# Redesigning an antibody Fv against FliS

The target was the bacterial flagellar secretion chaperone FliS: MYTNKSKNLQKYKLTEESSFIVKDKSAVISAILIELKRSMNIVVEKIESTKEWKPSDEDIKLKNTHFTKALTAIYSLQVSLNFDEGGNIALKLFQLYEYCRQQLIKGYSKKVVSGIKKAVEAIVSISEAWQIGVKNAKTA

The starting Fv, numbered sequentially along each chain: VH: QVQLVQSGAEVKKPGASVKVSCKAFGYNFIRDYMHWVRQAPGQGLEWVGWILPVLNKTNYAQKFQGRVTMTRDTSISTAYMELSRLRSDDTAVYYCARGRPIFLSFDIWGQGTMVTVSS VL: DIQMTQSPSSVSASVGDRVTIACRASESIDLFLNWYQQRPGKAPQLLIYATDNLESGVPSRFSGSGSGTDFTLTINSLQPEDFATYYCQQSVEPPYTFGGGTKLEIK

Backbone model:
């Protein structure tokens, strides 16, 4: 029986299948996704707060620190992909991470948060599907 | 050893085309942007464009739009830049350079390919 | 397009001198400023990325500073091998434009 949720589960399956792509380092990938989400949210928050009157040096420093952390996390996720084993799924994940990278750079440089927020939504979806995939592998 | 090795010097007549190759060694070619930069004799550096090999996506400086085509062959880790309808002011050394995705810096450069356009 | 302006276009200095090269962007590029060294007849080499981060193997006499639109490359205690042309580059958005270069000549 086909369910209307099969398309949404396909997003989660794509994330679940990526665990085979990254050389059995599922706990590391999960941690990177969590930290990426956190750092992008801090960048969003600090972009908005540093547009205001007299932004603090601490807020500017936090924005820059977490921008760098987010870029590093995206790079780590992209490097971890195995295109020989993951094929089209690995390509789609790479493209999604590249979208996140482009939105982060554009939003940071232009002081515009909307694209970064969309990237956060994508990372949240991947992170949730990854957590489901890790649990299923442990119970199997 | 990470390196980029380019094809040899070329001499062309105005109106011709040239295709420069850039072969990558020692890193995963498909994940990093490959940039092309040129330098006319005695002049500064000019960005031409990039290719992202894994997605086969390109971006060209507007000055070269319609005359430049960047391609790659992932099976041999090689990027190509083709410039058509050559003019004498296209005489330059053409470099390929790897772009790091984190800071978008060009950390590895090819040795350069001299392209001379003369009648 | 973001325009990058370097000054001076050339400088003569003695071994041991402190040399400062300025780079100005036509609009804010935040921290996305790279410096390259090009020795005569050679390809450029990355010197500094993201304003003030030294590339691996670059001597500590090189330093970068600045933010927004105004950036500086400083060479402390100039050495004979530092005879080269130096370029800044913005890496915010395509086209990734370079400054016009600063030719450093050793007296």
């Amino acid at each position: 029986m086909y369910t209307n949720k099969s398309k949404n589960l396909q997003k989660y399956k794509l994330t679940e299948e990526s665990s085979f792509i990254v050389k059995d380092k599922s706990a590391v990938i999960s941690a990177i996704l969590i930290e990426l989400k956190r750092s992008m949210n801090i960048v969003v928050e600090k972009i908005e707060s540093t547009k205001e009157w007299k932004p603090s040096d601490e807020d500017i420093k936090l924005k820059n620190t977490h921008f760098t952390k987010a870029l590093t996390a995206i790079y780590s996720l992209q490097v971890s992909l195995n295109f020989d084993e993951g094929g089209n799924i690995a390509l789609k994940l790479f493209q999604l991470y590249e979208y996140c990278r482009q939105q982060l750079i554009k939003g940071y440089s232009k002081k515009v948060v909307s694209g970064i927020k969309k990237a956060v939504e994508a990372i949240v979806s991947i992170s949730e599907a990854w957590q489901i995939g890790v649990k299923n592998a442990k119970t199997a | 050893q990470v390196q980029l090795v380019q094809s040899g010097a070329e001499v062309k007549k105005p109106g011709a085309s040239v295709k420069v190759s850039c072969k990558a060694f020692g890193y995963n070619f498909i994940r990093d942007y490959m940039h092309w930069v040129r330098q006319a004799p005695g002049q500064g550096l000019e960005w031409v464009g990039w290719i992202l090999p894994v997605l086969n996506k390109t971006n060209y400086a507007q000055k070269f739009q319609g005359r430049v085509t960047m391609t790659r062959d992932t099976s041999i880790s090689t990027a190509y830049m083709e410039l058509s309808r050559l003019r004498s002011d296209d005489t330059a050394v053409y470099y390929c350079a790897r772009g790091r995705p984190i800071f978008l810096s060009f950390d590895i450069w090819g040795q350069g390919t001299m392209v001379t356009v003369s009648s | 397009d973001i325009q990058m302006t370097q000054s001076p276009s050339s400088v003569s200095a003695s071994v041991g001198d402190r040399v400062t090269i300025a780079c100005r962007a036509s609009e804010s590029i935040d921290l996305f400023l790279n410096w390259y060294q090009q020795r005569p007849g050679k390809a450029p080499q990355l010197l500094i990325y993201a304003t003030d981060n030294l590339e691996s193997g670059v001597p500590s006499r090189f330093s970068g500073s600045g933010s927004g639109t105004d950036f500086t490359l400083t060479i402390n205690s100039l050495q004979p091998e530092d005879f080269a042309t130096y370029y800044c580059q913005q890496s915010v958005e395509p086209p990734y434009t370079f400054g016009g270069g600063t030719k450093l000549e050793i007296k």

Every structure and binding outcome here was computed, not measured.

## Candidate 1

The predicted binding verdict for heavy Asp32 to Gln and heavy Phe103 to Tyr: improved. Neither original residue had held a steady contact. Heavy Tyr103 rested against target Phe67 and hydrogen-bonded to target Thr68, plausibly through its added hydroxyl, while heavy Gln32 only grazed target Tyr75. Either substitution could have contributed, and both entered the baseline, the best design so far.

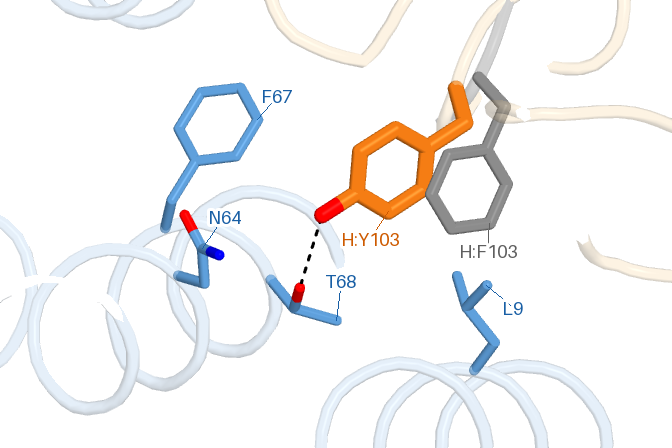
Heavy Phe103 to Tyr near target Phe67 and Thr68, with the old binder laid onto the new pose, the old side chain gray, the new one orange and target residues blue. Throughout, dashed lines are the polar contacts of just the one model drawn; a bond that most other predictions lack is treated as absent in the text.

## Candidate 2

Following heavy Gln32 to Ser, heavy Ile102 to Gly and light Glu93 to Gln, the complex showed severely impaired predicted binding. Glycine gave up the isoleucine's contacts with target Leu71, Thr72 and Tyr75, and uncharged light Gln93 lost the salt bridge to target Lys110. The pose shifted, and new salt bridges elsewhere apparently could not compensate. The baseline stayed.

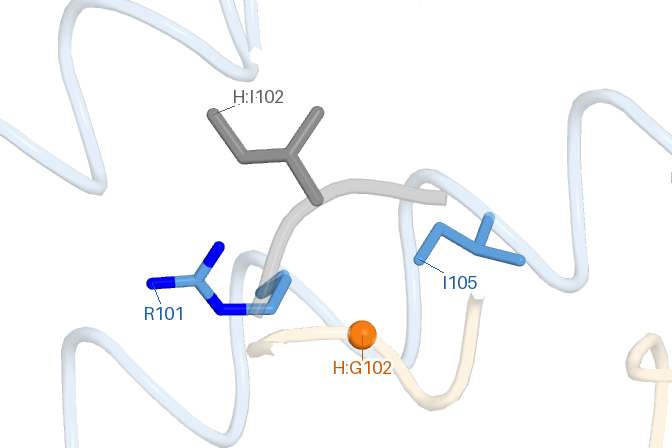
Heavy Ile102 to Gly near target Arg101 and Ile105, with the old binder laid onto the new pose.

## Candidate 3

The variant with heavy Ile102 to Pro, heavy Tyr103 to Phe and light Val92 to Ile was predicted to bind far more weakly than the baseline. In a shifted pose, heavy Pro102 kept target Leu71 but lost Thr72 and Tyr75. Heavy Phe103, lacking the hydroxyl, lost the hydrogen bond to target Thr68 and moved from Phe67 to Leu71. Light Ile92 sat more firmly against target Ser109, but the set was dropped.

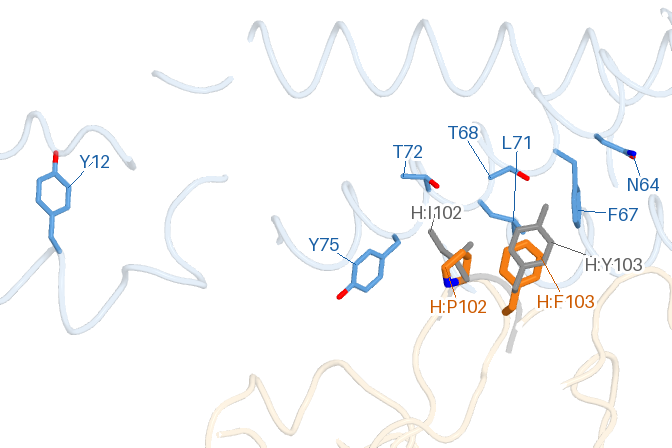
Heavy Tyr103 to Phe and Ile102 to Pro near target Phe67, Thr68, Leu71 and Tyr75.

## Candidate 4

Applied together, heavy Pro101 to Leu, Ile102 to Pro and Leu104 to Asp were predicted to benefit binding. Heavy Leu101 kept target Tyr75 and added side-chain contact with target Arg101. Heavy Pro102 lost target Thr72 but held Leu71 and Tyr75, and its backbone hydrogen-bonded to target Arg101, which heavy Asp104 also brushed.

Gathering around that arginine may have outweighed the losses in the shifted pose, including heavy Tyr103's hold on target Phe67 and Thr68. All three substitutions entered the baseline.

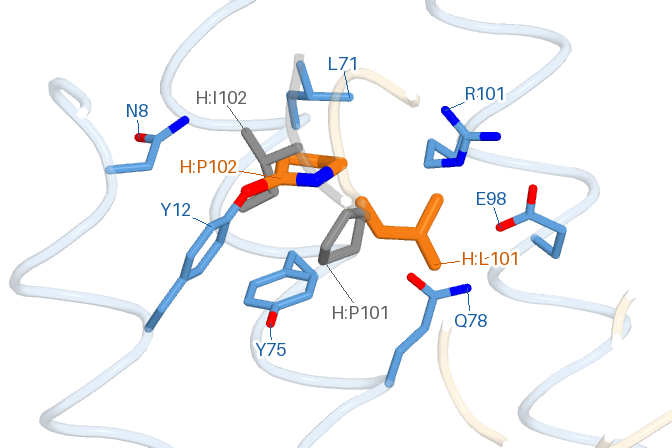
Heavy Ile102 to Pro and Pro101 to Leu near target Leu71, Tyr75 and Arg101.

## Candidate 5

The predicted verdict for heavy Leu52 to Tyr, light Ser28 to Asp and light Asp30 to Leu: much worse binding. Light Asp28 lost the serine's hydrogen bond to the backbone of target Ser109, while light Leu30 kept target Tyr108 and Ser109. Heavy Tyr52 retained target Phe94 and reached Glu98, though its bulk may have contributed to the accompanying pose shift. None was kept.

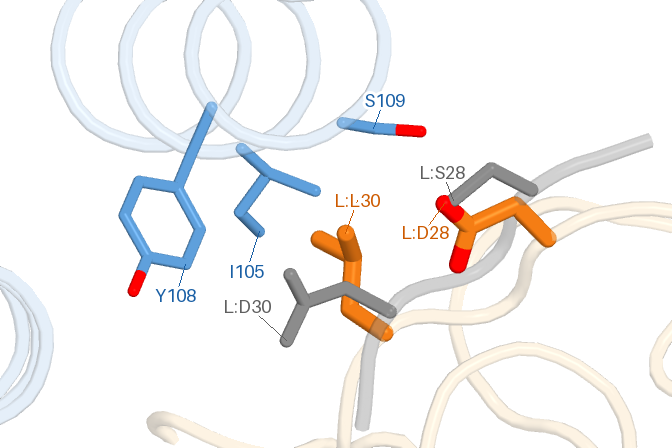
Light Asp30 to Leu and Ser28 to Asp near target Ile105, Tyr108 and Ser109.

## Candidate 6

Following heavy Ile30 to Val, heavy Tyr33 to Trp and light Tyr49 to Phe, modelled binding fell sharply. The shorter heavy Val30 no longer reached target Phe83. Heavy Trp33 lay against target Phe94 and Glu98 but lacked the tyrosine's hydrogen bonds to Glu98 and Gln102, suggesting that a larger ring was a poor trade for a hydroxyl. Light position 49, in the framework, had no steady contact either way. The pose shifted, and the baseline stood.

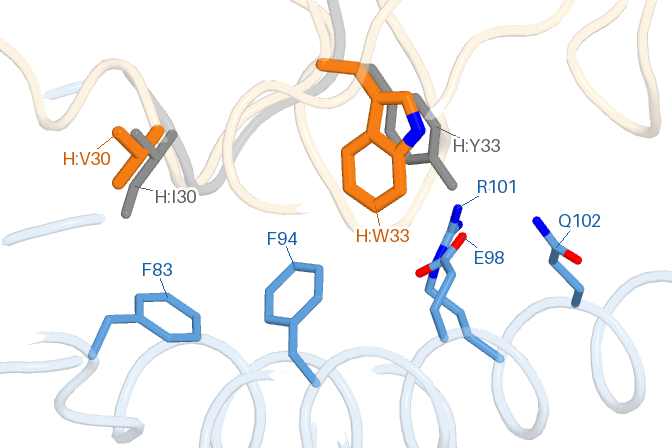
Heavy Tyr33 to Trp and Ile30 to Val near target Phe83, Phe94, Glu98 and Gln102.

## Candidate 7

The variant with light Ser28 to Pro, Asp30 to Ser and Ser91 to Asn was a stronger predicted binder than the baseline. The contacts did not explain why. Light Pro28 lost the hydrogen bond to target Ser109, light Ser30 kept target Tyr108 and Ser109, and light Asn91 gave up a faint contact with target Ile105. Proline may have steadied the CDR-L1 loop. All three were carried forward.

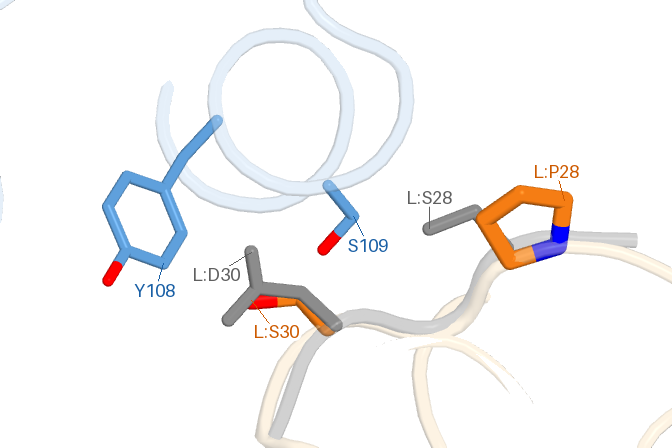
Light Asp30 to Ser and Ser28 to Pro near target Tyr108 and Ser109.

## Candidate 8

Applied to the new baseline, heavy Asn28 to Ser, light Pro28 to Ser and light Tyr96 to Phe were predicted to be neutral for binding. Light Ser28 skimmed target Ser109 and Lys110 as proline had, and the other two positions made no steady contact. This argued against light Pro28 being essential, though the baseline retained it and took none of these substitutions.

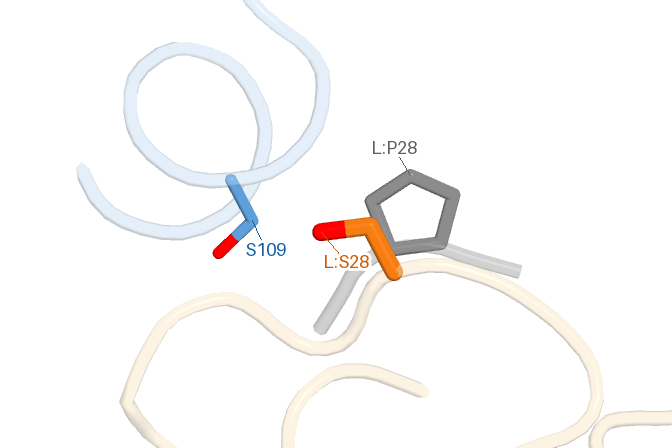
Light Pro28 to Ser near target Ser109.

## Candidate 9

The computed binding verdict for heavy Pro102 to Ile and light Ser30 to Asp: worsened. Heavy Ile102 still met target Leu71 and Tyr75, but the backbone hydrogen bond to target Arg101 passed to heavy Leu101, whose side chain left the arginine. Heavy Tyr33 lost its bond to target Gln102. Light Asp30 traded target Tyr108 and Ser109 for a salt bridge with Lys111. Neither reversion was kept.

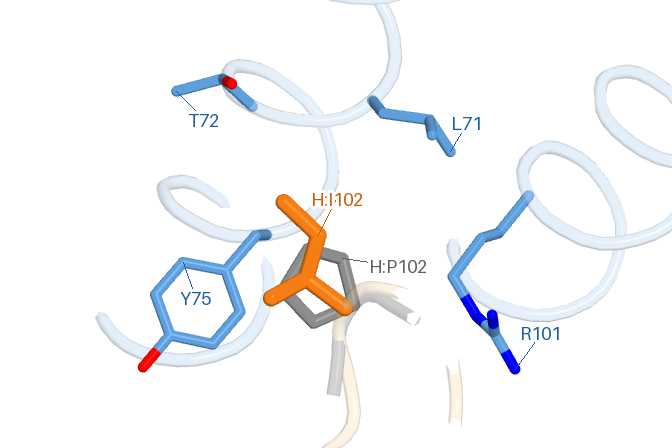
Heavy Pro102 to Ile near target Leu71, Thr72, Tyr75 and Arg101.

## Candidate 10

Following heavy Val54 to Tyr, Leu55 to Val and Pro102 to Leu, the complex showed greatly impaired predicted binding. All three positions kept their partners, with heavy Tyr54 adding target Ala90 and Leu91, and heavy Val55 also reaching Leu91. However, heavy Arg31 lost hydrogen bonds to the backbone of target Gln78 and Leu81, and heavy Leu101 slipped off target Arg101. The extra bulk may have displaced these neighbours. The baseline stayed.

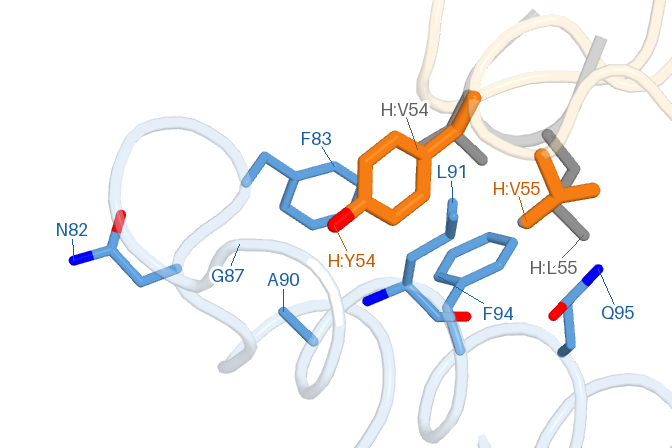
Heavy Val54 to Tyr and Leu55 to Val near target Phe83, Leu91, Phe94 and Gln95.

## Candidate 11

The variant with heavy Leu55 to Gln, heavy Tyr103 to Asp and light Glu27 to Leu was a far weaker predicted binder than the baseline. Heavy Gln55 lost target Phe94, heavy Asp103 lost target Leu71, and light Leu27 lost the salt bridge to target Lys110. Each looked like a chemical mismatch, with polar groups offered to hydrophobic partners and a hydrocarbon to a charge. All were discarded.

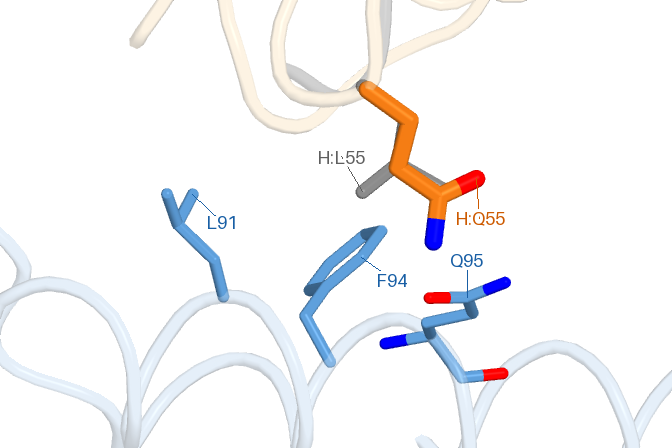
Heavy Leu55 to Gln near target Leu91, Phe94 and Gln95.

## Candidate 12

Applied together, heavy Tyr33 to Asn, Leu52 to Asp and Asp104 to Ala were predicted to be highly detrimental to binding. The complex could not be modelled reliably, leaving the new contacts unknown. Heavy Tyr33 had bonded to target Glu98 and Gln102, and heavy Leu52 had leaned on target Phe94, so shortening one and charging the other plausibly undermined that patch. The baseline was retained.

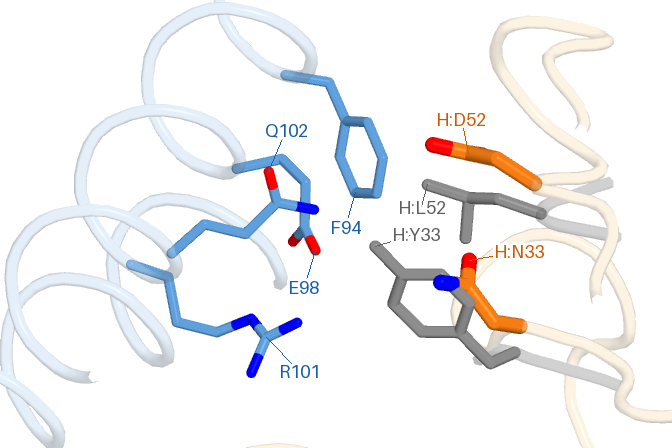
Heavy Tyr33 to Asn and Leu52 to Asp with target Phe94, Glu98 and Gln102.

## Candidate 13

The predicted binding verdict for heavy Asn28 to Ser, heavy Gln32 to His and light Ser30 to Asp: steady. Heavy Ser28 stayed clear of the target, and heavy His32 grazed target Tyr75 as glutamine had. Light Asp30 again exchanged target Tyr108 and Ser109 for Lys111. Its tolerance here hinted that heavy Pro102 to Ile had caused the decline in candidate 9, although neither was tested alone. The baseline did not change.

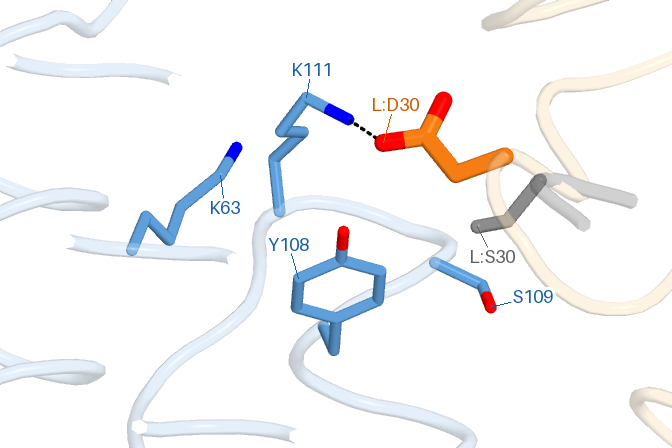
Light Ser30 to Asp near target Tyr108, Ser109 and Lys111.

## Candidate 14

Following light Pro94 to Val and Tyr96 to Phe, predicted binding was essentially unchanged. Neither CDR-L3 position held a steady target contact before or after, which probably explained their tolerance. Neither substitution was adopted.

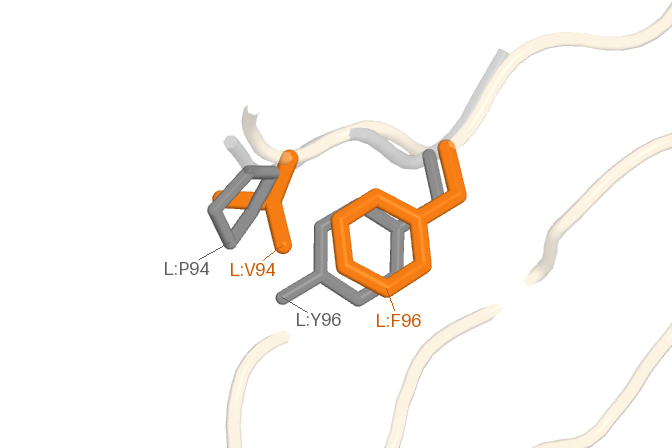
Light Pro94 to Val and Tyr96 to Phe, with no target residue close enough to draw.

## Candidate 15

The variant with heavy Tyr33 to Thr and Pro102 to Lys was expected to bind far more weakly than the baseline. Heavy Thr33 lost target Glu98 and Gln102, presumably because its hydroxyl could not reach as far as tyrosine's. Heavy Lys102 kept the proline's contacts and added a hydrogen bond to target Thr72, but heavy Leu101 again left target Arg101. The pair was dropped.

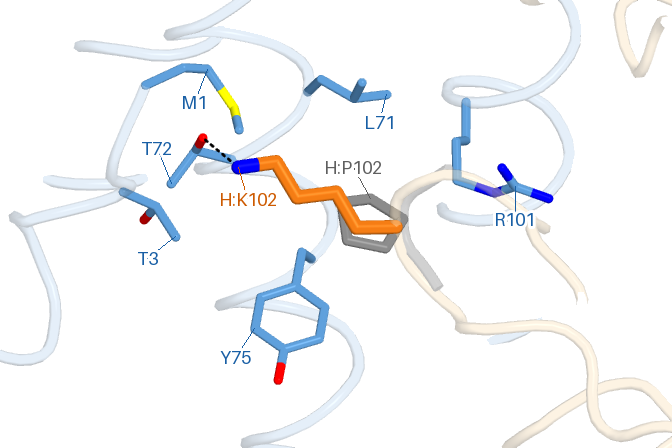
Heavy Pro102 to Lys near target Leu71, Thr72, Tyr75 and Arg101.

## Candidate 16

Applied to the baseline, heavy Asp104 to Glu and light Phe32 to Met were predicted to be neutral for binding. The longer heavy Glu104 turned a glancing contact with target Arg101 into a salt bridge. Light Met32 kept the ring's contacts with target Phe67 and Ile105, suggesting that another hydrophobic side chain could serve there. The baseline remained.

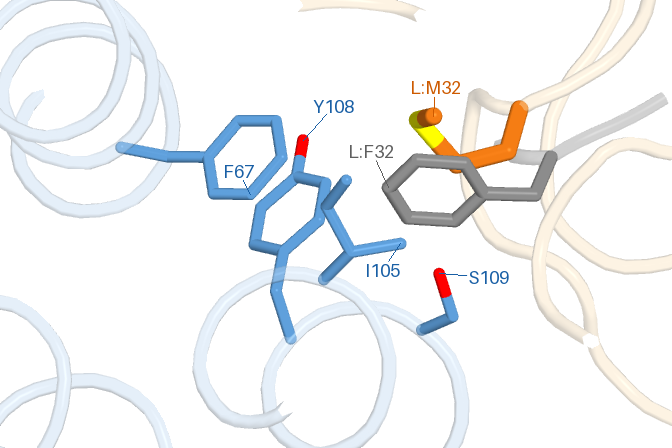
Light Phe32 to Met near target Phe67, Ile105 and Tyr108.

## The resulting design

Candidate 7 was the best overall, with a confidently modelled interface and far better predicted binding than the start. It carried heavy Gln32, Leu101, Pro102, Tyr103 and Asp104, plus light Pro28, Ser30 and Asn91.

Its sequence: VH: QVQLVQSGAEVKKPGASVKVSCKAFGYNFIRQYMHWVRQAPGQGLEWVGWILPVLNKTNYAQKFQGRVTMTRDTSISTAYMELSRLRSDDTAVYYCARGRLPYDSFDIWGQGTMVTVSS VL: DIQMTQSPSSVSASVGDRVTIACRASEPISLFLNWYQQRPGKAPQLLIYATDNLESGVPSRFSGSGSGTDFTLTINSLQPEDFATYYCQQNVEPPYTFGGGTKLEIK

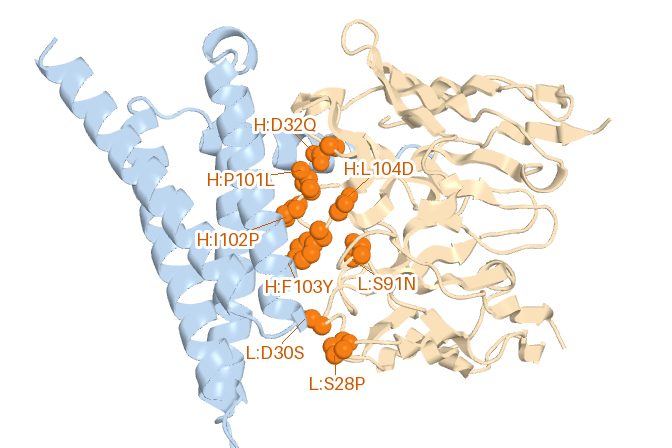
The final complex, with the target pale blue, the binder pale orange and side chains that differ from the start as orange spheres.

## What FliS wants from a binder

The predictions favored moderately sized aliphatic side chains over target Phe83 and Phe94, supplied by heavy Ile30, Leu52, Val54 and Leu55. Beside these, they favored long hydrogen-bonding residues: heavy Arg31 for the backbone of target Gln78, Val79 and Leu81, and heavy Tyr33 for target Glu98 and Gln102. Every candidate that replaced heavy Tyr33 fared far worse, though always alongside other substitutions.

In CDR-H3, the favored arrangement was heavy Leu101, Pro102 and Tyr103, offering hydrophobic surface to target Leu71 and Tyr75 while engaging target Arg101. Each candidate that replaced this proline lost the leucine's side-chain contact with the arginine. On the light chain, the favored design placed acidic Glu27 at target Lys110, Ser30 and Leu31 against target Tyr108, and a hydrophobic residue at position 32 against target Phe67 and Ile105.

Because substitutions came in groups, the warnings are inferences: avoid polar residues at the hydrophobic patches, large rings at heavy 52 and 54, and glycine at heavy 102. Extra contacts did not reliably improve predicted binding, particularly when established ones were lost nearby.